Reshaping an antibody Fv against an Imm32 family immunity protein

The target is an Imm32 family immunity protein from Stackebrandtia soli, or possibly one domain of it. The site is a mostly helical surface that combines a cluster of arginines with polar and hydrophobic patches, bordered by a loop bearing aromatic residues.

Target sequence: MIVLAIRYIDLDGELGLDGTFSSFVALGQLLRRGSGDMDLATADDPYPYVGSLSRIIVRQSNRKIVMRVVDGKDFEACGNMDSLRQLARNVENFAASAYGKDHLHVDYYPDHFYLDEESVSLVVRVDPALE

Starting Fv: VH: QVQLVESGGGVVQPGRSLRLSCAASGFTIRYYEMHWVRQAPGKGLEWVAVMLISGEFTDYVDSVKGRFTISRDNSKNTLYLQMNRLRAEDTAVYYCARLEVELDIRIRPYFPTGLAVWGQGTTVTVSS VL: DIQMTQSPSSLSASVGDRVTITCRASQGINNYLGWYQQKPGKAPKRLIYAASKLQSGVPSRFSGSGSGTEFTLTISSVQPEDFVTYYCLQVYSEAATFGGGTKVEIK

Backbone model:
Amino acid sequence: MIVLAIRYIDLDGELGLDGTFSSFVALGQLLRRGSGDMDLATADDPYPYVGSLSRIIVRQSNRKIVMRVVDGKDFEACGNMDSLRQLARNVENFAASAYGKDHLHVDYYPDHFYLDEESVSLVVRVDPALE
Amino acid sequence: QVQLVESGGGVVQPGRSLRLSCAASGFTIRYYEMHWVRQAPGKGLEWVAVMLISGEFTDYVDSVKGRFTISRDNSKNTLYLQMNRLRAEDTAVYYCARLEVELDIRIRPYFPTGLAVWGQGTTVTVSS
Amino acid sequence: DIQMTQSPSSLSASVGDRVTITCRASQGINNYLGWYQQKPGKAPKRLIYAASKLQSGVPSRFSGSGSGTEFTLTISSVQPEDFVTYYCLQVYSEAATFGGGTKVEIK
């Protein structure tokens, strides 16, 4: 079952990405295609967050990945194919390995293999409660 | 504890087919990238094929594309390599191997580190 | 497709010698490179991963260095059990690629 959500307290800060194992596999496939979109689950009550995003968009560029929020509602990951593949592989392996309360930070740091410094930060969780 | 065991090798004539199996124990195969690697007599190691965690994405070395198919049966915890239209140059020991990942939550979490878990290999000989 | 050029293809050494083996990648592969040892009739054994990290249980005479496209395996003082074959492997791509191998022979 595909259930994936991105929620926020501050659109310019760290975003929370939660989903099932199957949802992260689907996200990996989208990233590896390098273009397209997928719908995000929205909750009536996003607590403890302030809001939720509607859609993930993936686009190609000649740069490392920039993750950003577009129009206050869409999450966009835009980067070169090699960077998108690296993110996909990382998310897939995290989803396969994460049990319990583990999380994955996708944060820029100098010389990052696939993120650009302009990117927002993401905290990724496998959440069995969304099933 | 963690173990991979290949089987299904043998002597076959050119043009025939053979299916290799790789039985996994101590872990669940669905959650790992799985690879086939071969080594012809007296030659180096050659990567052959990969199956990703999704099971939808696979890739092959050019010399076997269209002839070999990697697959898995999650209920049997087993990886397969279907080898069709075998040629003399496919003669090799065939290994299955599991991709390892390492957690580094600050830099490159869950990044691939290589092939540390290998089976013992199964021998395929293609000759007249 | 990422090509790995490993050199030399063979070398001769005496016990106690310092041995170096190199691999060059056809493109940048960051530190996604490992070094493997293979004894005749056996599956390969991983020595080094992430270019420079020593696998648990591997003797400290083995070390790895490099990033990007140029990588080196060093054996600081070769022991009798080290006269076997070594391979580099890139895992930057899901379609992994081995170097051609280096046979280390006793002089």

Numbering runs sequentially along each chain, with no antibody scheme. Antibody residues are labelled VH or VL, and all others belong to the target. Every structure and binding change here is computed, not measured, with a model scoring each predicted interface. Each step mutates the baseline, the best design so far.

Step 1 combines VH p.Glu56Ile, VH p.Ile107Leu and VL p.Asn30Gly. VH Glu56 hydrogen-bonds to Gln29, VH Ile107 holds Tyr109 by packing and a backbone hydrogen bond, and VL Asn30 rests against Phe113. The modelled interface deteriorates, so the baseline stays. All these contacts fade or vanish, and VL Glu94 loses its salt bridge to Arg89, which together probably explain the decline.

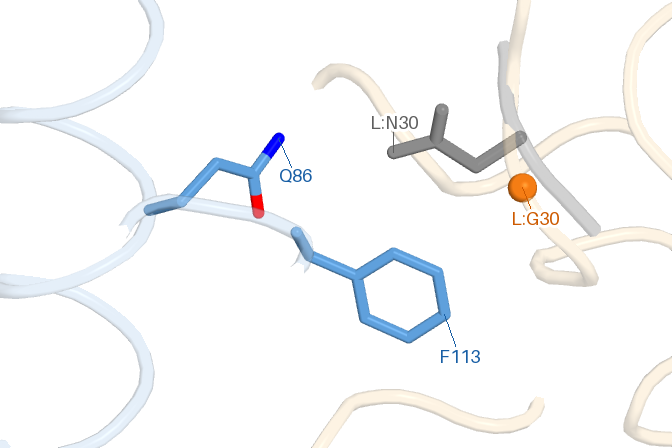
VL p.Asn30Gly beside Gln86 and Phe113, with the old side chain gray, the new one orange and target residues blue. Throughout, dashed lines are the polar contacts of just the one model drawn; some don't hold up in repeat predictions, and the text doesn't count them.

Step 2 tries VH p.Glu56Asn, VH p.Phe111Thr and VL p.Tyr92Gln. VH Glu56 bonds to Gln29, and VH Phe111 has no stable contact. VL Tyr92 packs against and hydrogen-bonds to Asp82 and Gln86, while its backbone binds Arg85 and Arg89. The result is a predicted loss. VH Asn56 merely leans on Gln29, VL Gln92 keeps only the backbone bond to Arg89, and VL Glu94 loses its bridges to Arg85 and Arg89. The tyrosine may help position its whole loop.

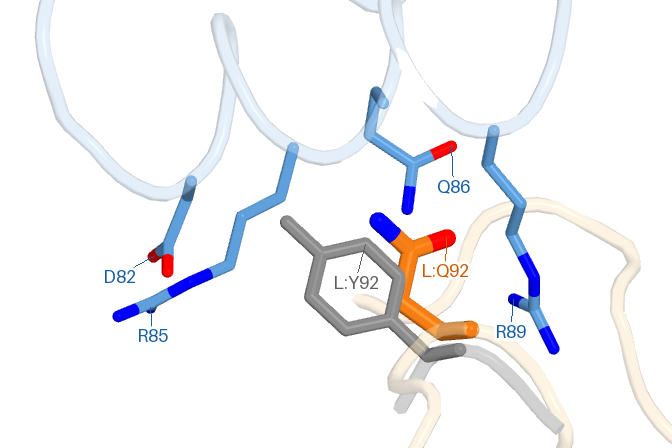
VL p.Tyr92Gln with Asp82, Arg85, Gln86 and Arg89.

Step 3 brings VH p.Tyr31Gly, VL p.Tyr92Phe and VL p.Glu94Asp. VH Tyr31 covers Phe21 and Ala96, the VL Tyr92 side chain bonds to Asp82 and Gln86, and VL Glu94 bridges Arg32, Arg85 and Arg89. This design is inferior by the score. VH Gly31 only grazes Ala96, VL Phe92 packs without the side-chain hydrogen bonds, and VL Asp94 bridges Arg32 alone, perhaps for lack of reach. New hydrogen bonds from other VL residues to Asp82 and Gln86 apparently cannot compensate.

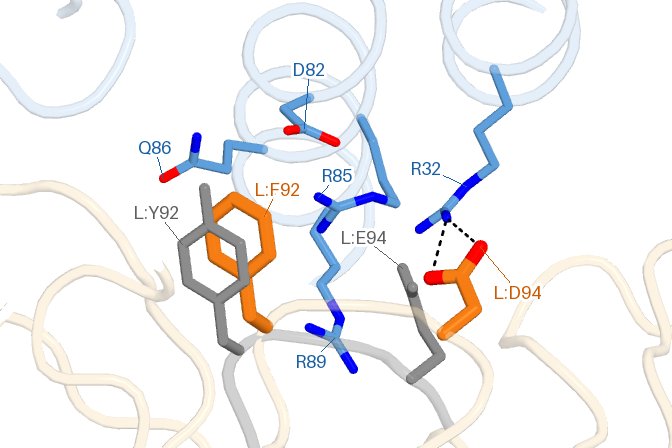
VL p.Tyr92Phe and VL p.Glu94Asp with Arg32, Asp82, Arg85, Gln86 and Arg89.

Step 4 makes VH p.Leu52Ile, VH p.Arg106His and VL p.Asn30Ser. VH Leu52 lies against Arg32 and VL Asn30 against Phe113, while VH Arg106 has no regular partner. A predicted loss follows. The replacements keep the same contact pattern, so the cause is unclear, although VL Tyr92 trades its side-chain hold on Gln86 for a backbone bond and contact with Phe113.

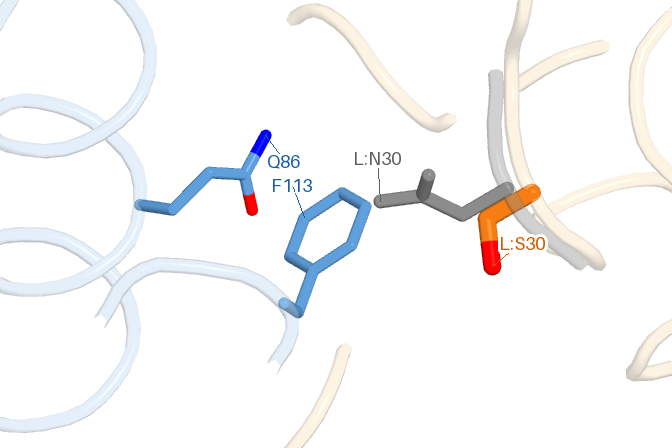
VL p.Asn30Ser near Gln86 and Phe113.

Step 5 groups VL p.Asn30Leu, VL p.Ser93Glu and VL p.Glu94Val. The original residues respectively touch Phe113, brush Arg85 and Arg89, and bridge the arginine cluster. The modelled interface deteriorates. VL Leu30 still meets Phe113, but VL Val94 cannot form salt bridges, and VL Glu93 sits near Asp82, which VL Tyr92 releases. Moving the acid along by one residue probably exchanges attraction for repulsion.

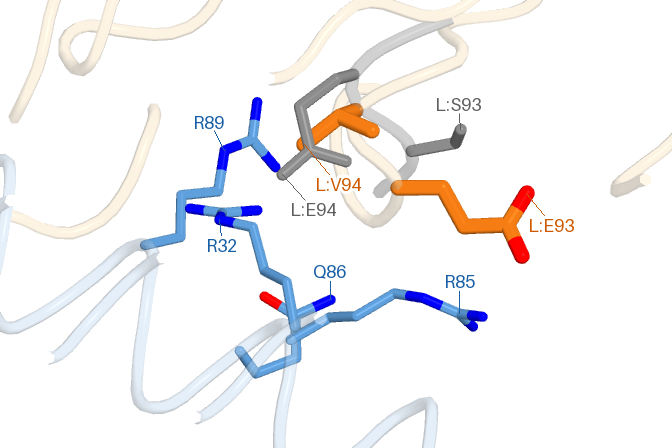
VL p.Glu94Val and VL p.Ser93Glu with Arg32, Arg85, Gln86 and Arg89.

Step 6 pairs VH p.Tyr110Ile with VL p.Ser93Pro. VH Tyr110 lies on Phe94 and Ser97, and VL Ser93 skims Arg85 and Arg89. The predicted loss is large. VH Ile110 contacts Asn90, Asn93, Phe94 and Leu104 but misses Ser97. VL Pro93 makes a backbone bond to Arg89, while VL Tyr92 loses its bonds to Asp82, Arg85 and Arg89. The missing ring, a loop distorted by proline, or both could be responsible.

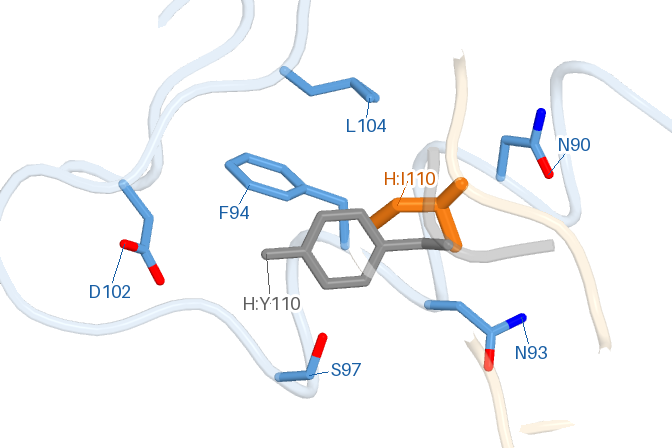
VH p.Tyr110Ile among Asn90, Asn93, Phe94, Ser97 and Leu104.

Step 7 introduces VH p.Tyr110Lys, VH p.Phe111Tyr and VL p.Tyr92Trp. VH Tyr110 rests on Phe94 and Ser97, VH Phe111 lacks a steady contact, and VL Tyr92 grips Asp82 and Gln86. By the score, the variant is inferior. VH Lys110 meets Asn93 and Phe94, and VH Tyr111 stays unengaged. VL Trp92 reaches Phe113 but lacks the tyrosine's side-chain bonds, and VL Glu94 loses its bridges to Arg85 and Arg89. Extra bulk seems a poor substitute for that polar network.

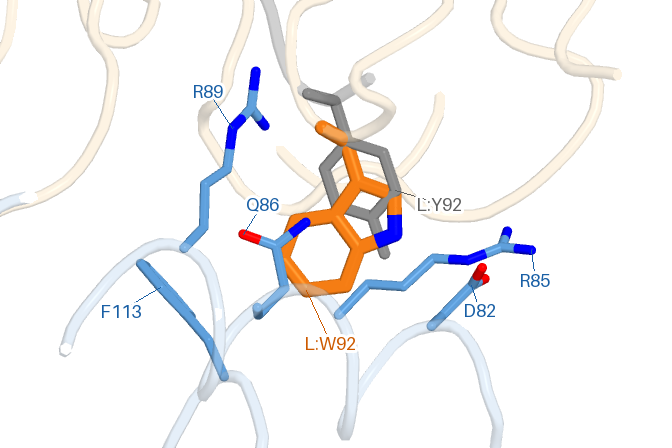
VL p.Tyr92Trp with Asp82, Arg85, Gln86, Arg89 and Phe113.

Step 8 tries VH p.Ile29Phe, VH p.Ile107Thr and VH p.Pro109Asp. VH Ile29 has no stable contact, VH Ile107 holds Tyr109, and VH Pro109 grazes Asn90 and Leu104. The modelled interface improves, and all three mutations enter the baseline. VH Asp109 hydrogen-bonds to Asn90 and Tyr114, and VH Tyr110 gains a backbone bond to Asn93. VH Phe29 remains off the target and VH Thr107 nearly lets go of Tyr109, so the new polar bonds are the likeliest explanation, though no mutation is tested alone.

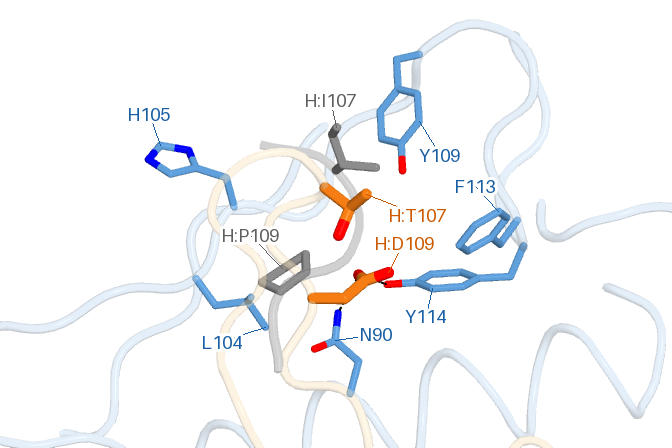
VH p.Pro109Asp and VH p.Ile107Thr with Asn90, Leu104, Tyr109, Phe113 and Tyr114.

Step 9 combines VH p.Tyr110Asp, VL p.Tyr32Arg and VL p.Glu94Asp. VH Tyr110 now spans Asn93, Phe94, Ser97 and Leu104, VL Tyr32 brushes Phe113, and VL Glu94 bridges the arginines. The design is far inferior by the score. VH Asp110 finds a salt bridge to Lys101 but gives up the packing, VL Arg32 lies against Phe113, and VL Asp94 again bridges only Arg32. The new charge pair probably cannot repay the lost aromatic cover and arginine bridges.

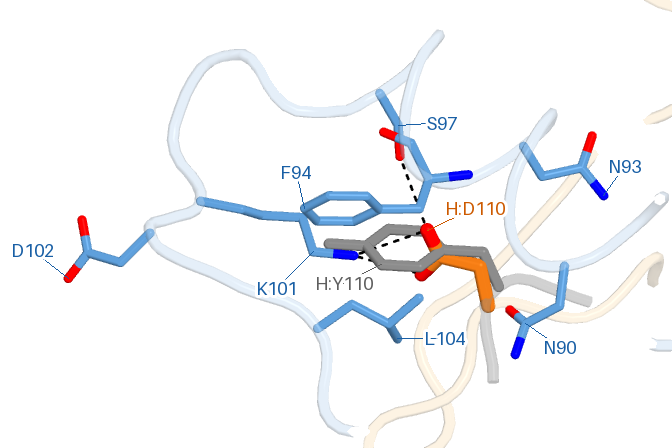
VH p.Tyr110Asp among Asn93, Phe94, Ser97, Lys101 and Leu104.

Step 10 makes VH p.Phe57Asp and VH p.Ile105Glu. VH Phe57 scarcely reaches Arg32, and VH Ile105 has no lasting contact. There is a predicted gain, and both are carried forward. The contacts do not explain it, since VH Asp57 only grazes Gln29 and VH Glu105 finds no partner. Added negative charge may suit this arginine-rich site at longer range.

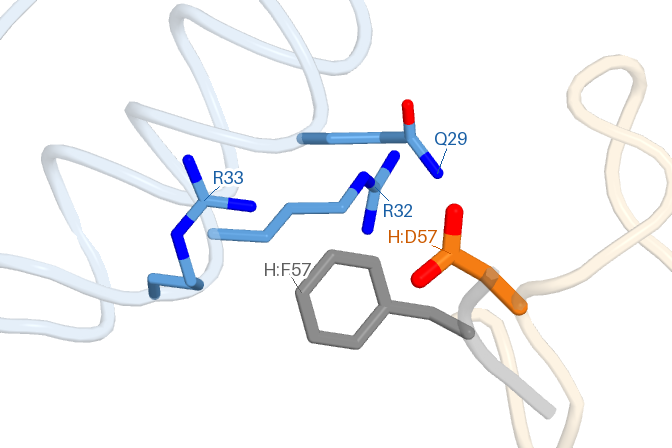
VH p.Phe57Asp near Gln29, Arg32 and Arg33.

Step 11 brings VH p.Glu33Phe, VH p.Tyr110Arg and VL p.Asn30Ile. VH Glu33 forms a salt bridge with Arg89, VH Tyr110 covers the Phe94 patch, and VL Asn30 touches Phe113. The modelled interface deteriorates. VH Arg110 and VH Arg108 bridge to Asp102, and VL Ile30 keeps Phe113, but the packing against Leu104 goes. Arg89 loses both the VH salt bridge and its backbone bond from VL Val91, which plausibly contributes.

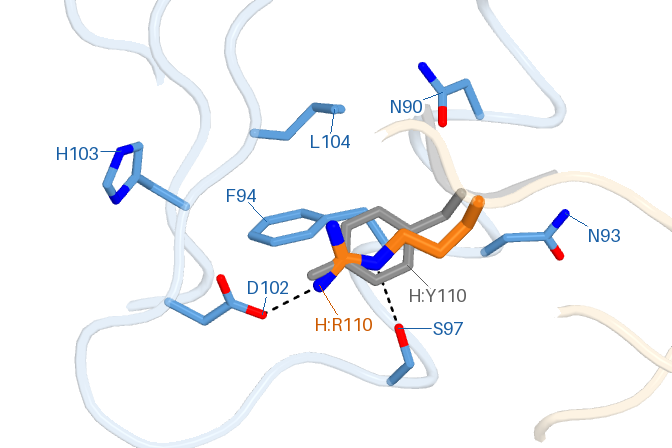
VH p.Tyr110Arg among Asn93, Phe94, Ser97, Asp102 and Leu104.

Step 12 introduces VH p.Asp57Glu, VH p.Phe111Ile and VL p.Asn30Leu. VH Asp57 and VH Phe111 lightly touch Gln29 and Asn93 respectively, and VL Asn30 rests on Phe113. This variant is superior by the score and becomes the baseline. The longer VH Glu57 settles against Gln29 despite nearing the like-charged Glu92. VH Ile111 stays marginal, VL Leu30 gives Phe113 a hydrophobic partner, and VH Asp109 adds packing against Tyr114. A closer fit in several places may account for the gain.

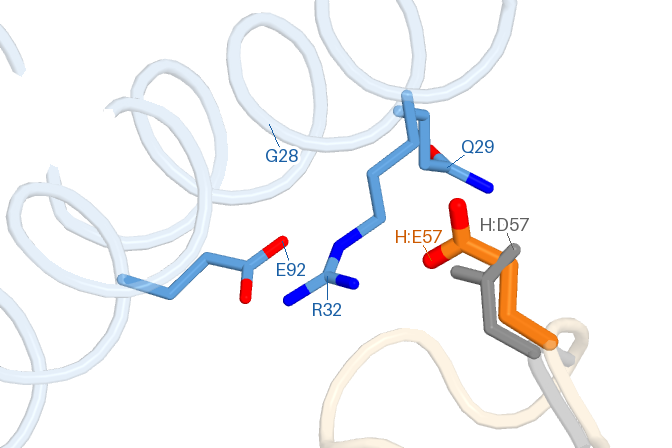
VH p.Asp57Glu with Gly28, Gln29, Arg32 and Glu92.

Step 13 restores two starting residues through VH p.Glu57Phe and VH p.Thr107Ile. VH Glu57 lies against Gln29, and VH Thr107 now against Phe113. The outcome is a predicted loss. Both replacements add packing, VH Phe57 with Arg32 and VH Ile107 with Tyr109, but VH Ile53 leaves Val25. More hydrophobic contact at these positions is apparently not enough.

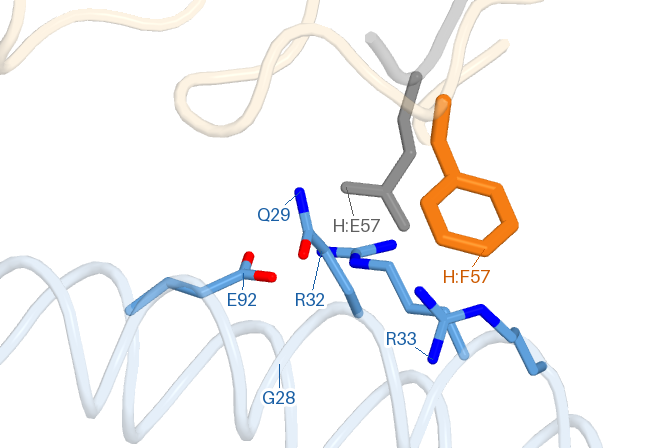
VH p.Glu57Phe with Gln29, Arg32, Arg33 and Glu92.

Step 14 pairs VH p.Glu57Pro with VH p.Ile111Met, replacing residues that respectively pack against Gln29 and skim Asn93. The score marks it as inferior. VH Pro57 meets Arg32 instead, and VH Met111 has no stable contact. VH Ile53 loses Val25, VH Glu56 its bond to Gln29, and VH Asp109 its packing with Tyr114. Proline may unsettle CDR-H2.

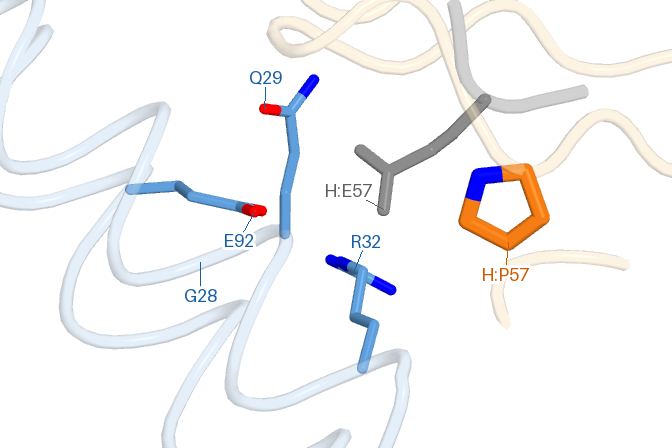
VH p.Glu57Pro with Gly28, Gln29, Arg32 and Glu92.

Step 15 tries VH p.Ser54Gln and VH p.Val101Asn. VH Ser54 sits against Gln29 and VH Val101 against Asn93. The modelled interface deteriorates. VH Gln54 shifts to Val25, VH Asn101 still meets Asn93, and VH Glu57 no longer crowds Glu92, so the contacts offer no clear cause.

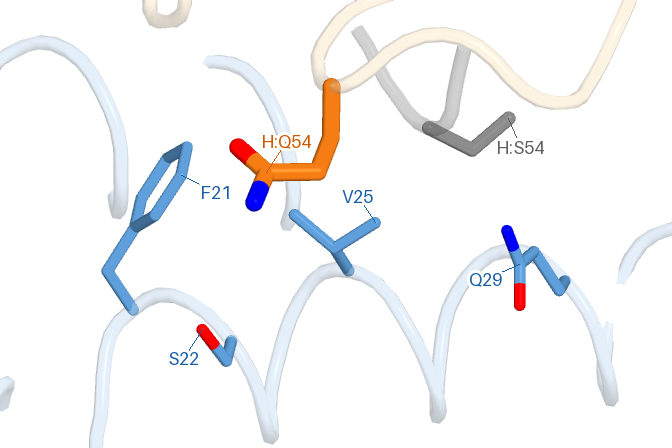
VH p.Ser54Gln with Phe21, Ser22, Val25 and Gln29.

The best design is the baseline from step 12, far superior to the start by the score and with a confidently predicted interface. It carries p.Ile29Phe, p.Phe57Glu, p.Ile105Glu, p.Ile107Thr, p.Pro109Asp and p.Phe111Ile in VH, and p.Asn30Leu in VL.

Final Fv: VH: QVQLVESGGGVVQPGRSLRLSCAASGFTFRYYEMHWVRQAPGKGLEWVAVMLISGEETDYVDSVKGRFTISRDNSKNTLYLQMNRLRAEDTAVYYCARLEVELDERTRDYIPTGLAVWGQGTTVTVSS VL: DIQMTQSPSSLSASVGDRVTITCRASQGILNYLGWYQQKPGKAPKRLIYAASKLQSGVPSRFSGSGSGTEFTLTISSVQPEDFVTYYCLQVYSEAATFGGGTKVEIK

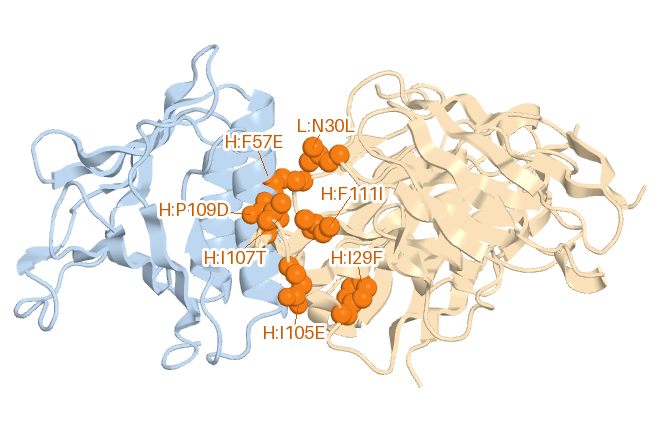
The whole final complex, with the target pale blue, the Fv pale orange and side chains that differ from the start as orange spheres.

Because mutations always come in groups, the lessons for single positions are inferences. The predictions favor acids facing the arginines: VH Glu33 at Arg89, and VL Glu94 with the length to span Arg32, Arg85 and Arg89. They favor tyrosine at VL 92 to pack and hydrogen-bond with Asp82 and Gln86, at VH 110 over Phe94 and Leu104, and probably at VH 31 over Phe21 and Ala96. Around this core, the preferred designs have aspartate at VH 109 for Asn90 and Tyr114, and an acid at VH 57 beside Gln29, while leucine at VL 30 appears to suit Phe113. The predictions disfavor shortening or removing the arginine-facing glutamates, putting an acid next to Asp82, placing proline at VL 93 or VH 57, and trading the VH Tyr110 ring for a charge, even one that finds a salt bridge.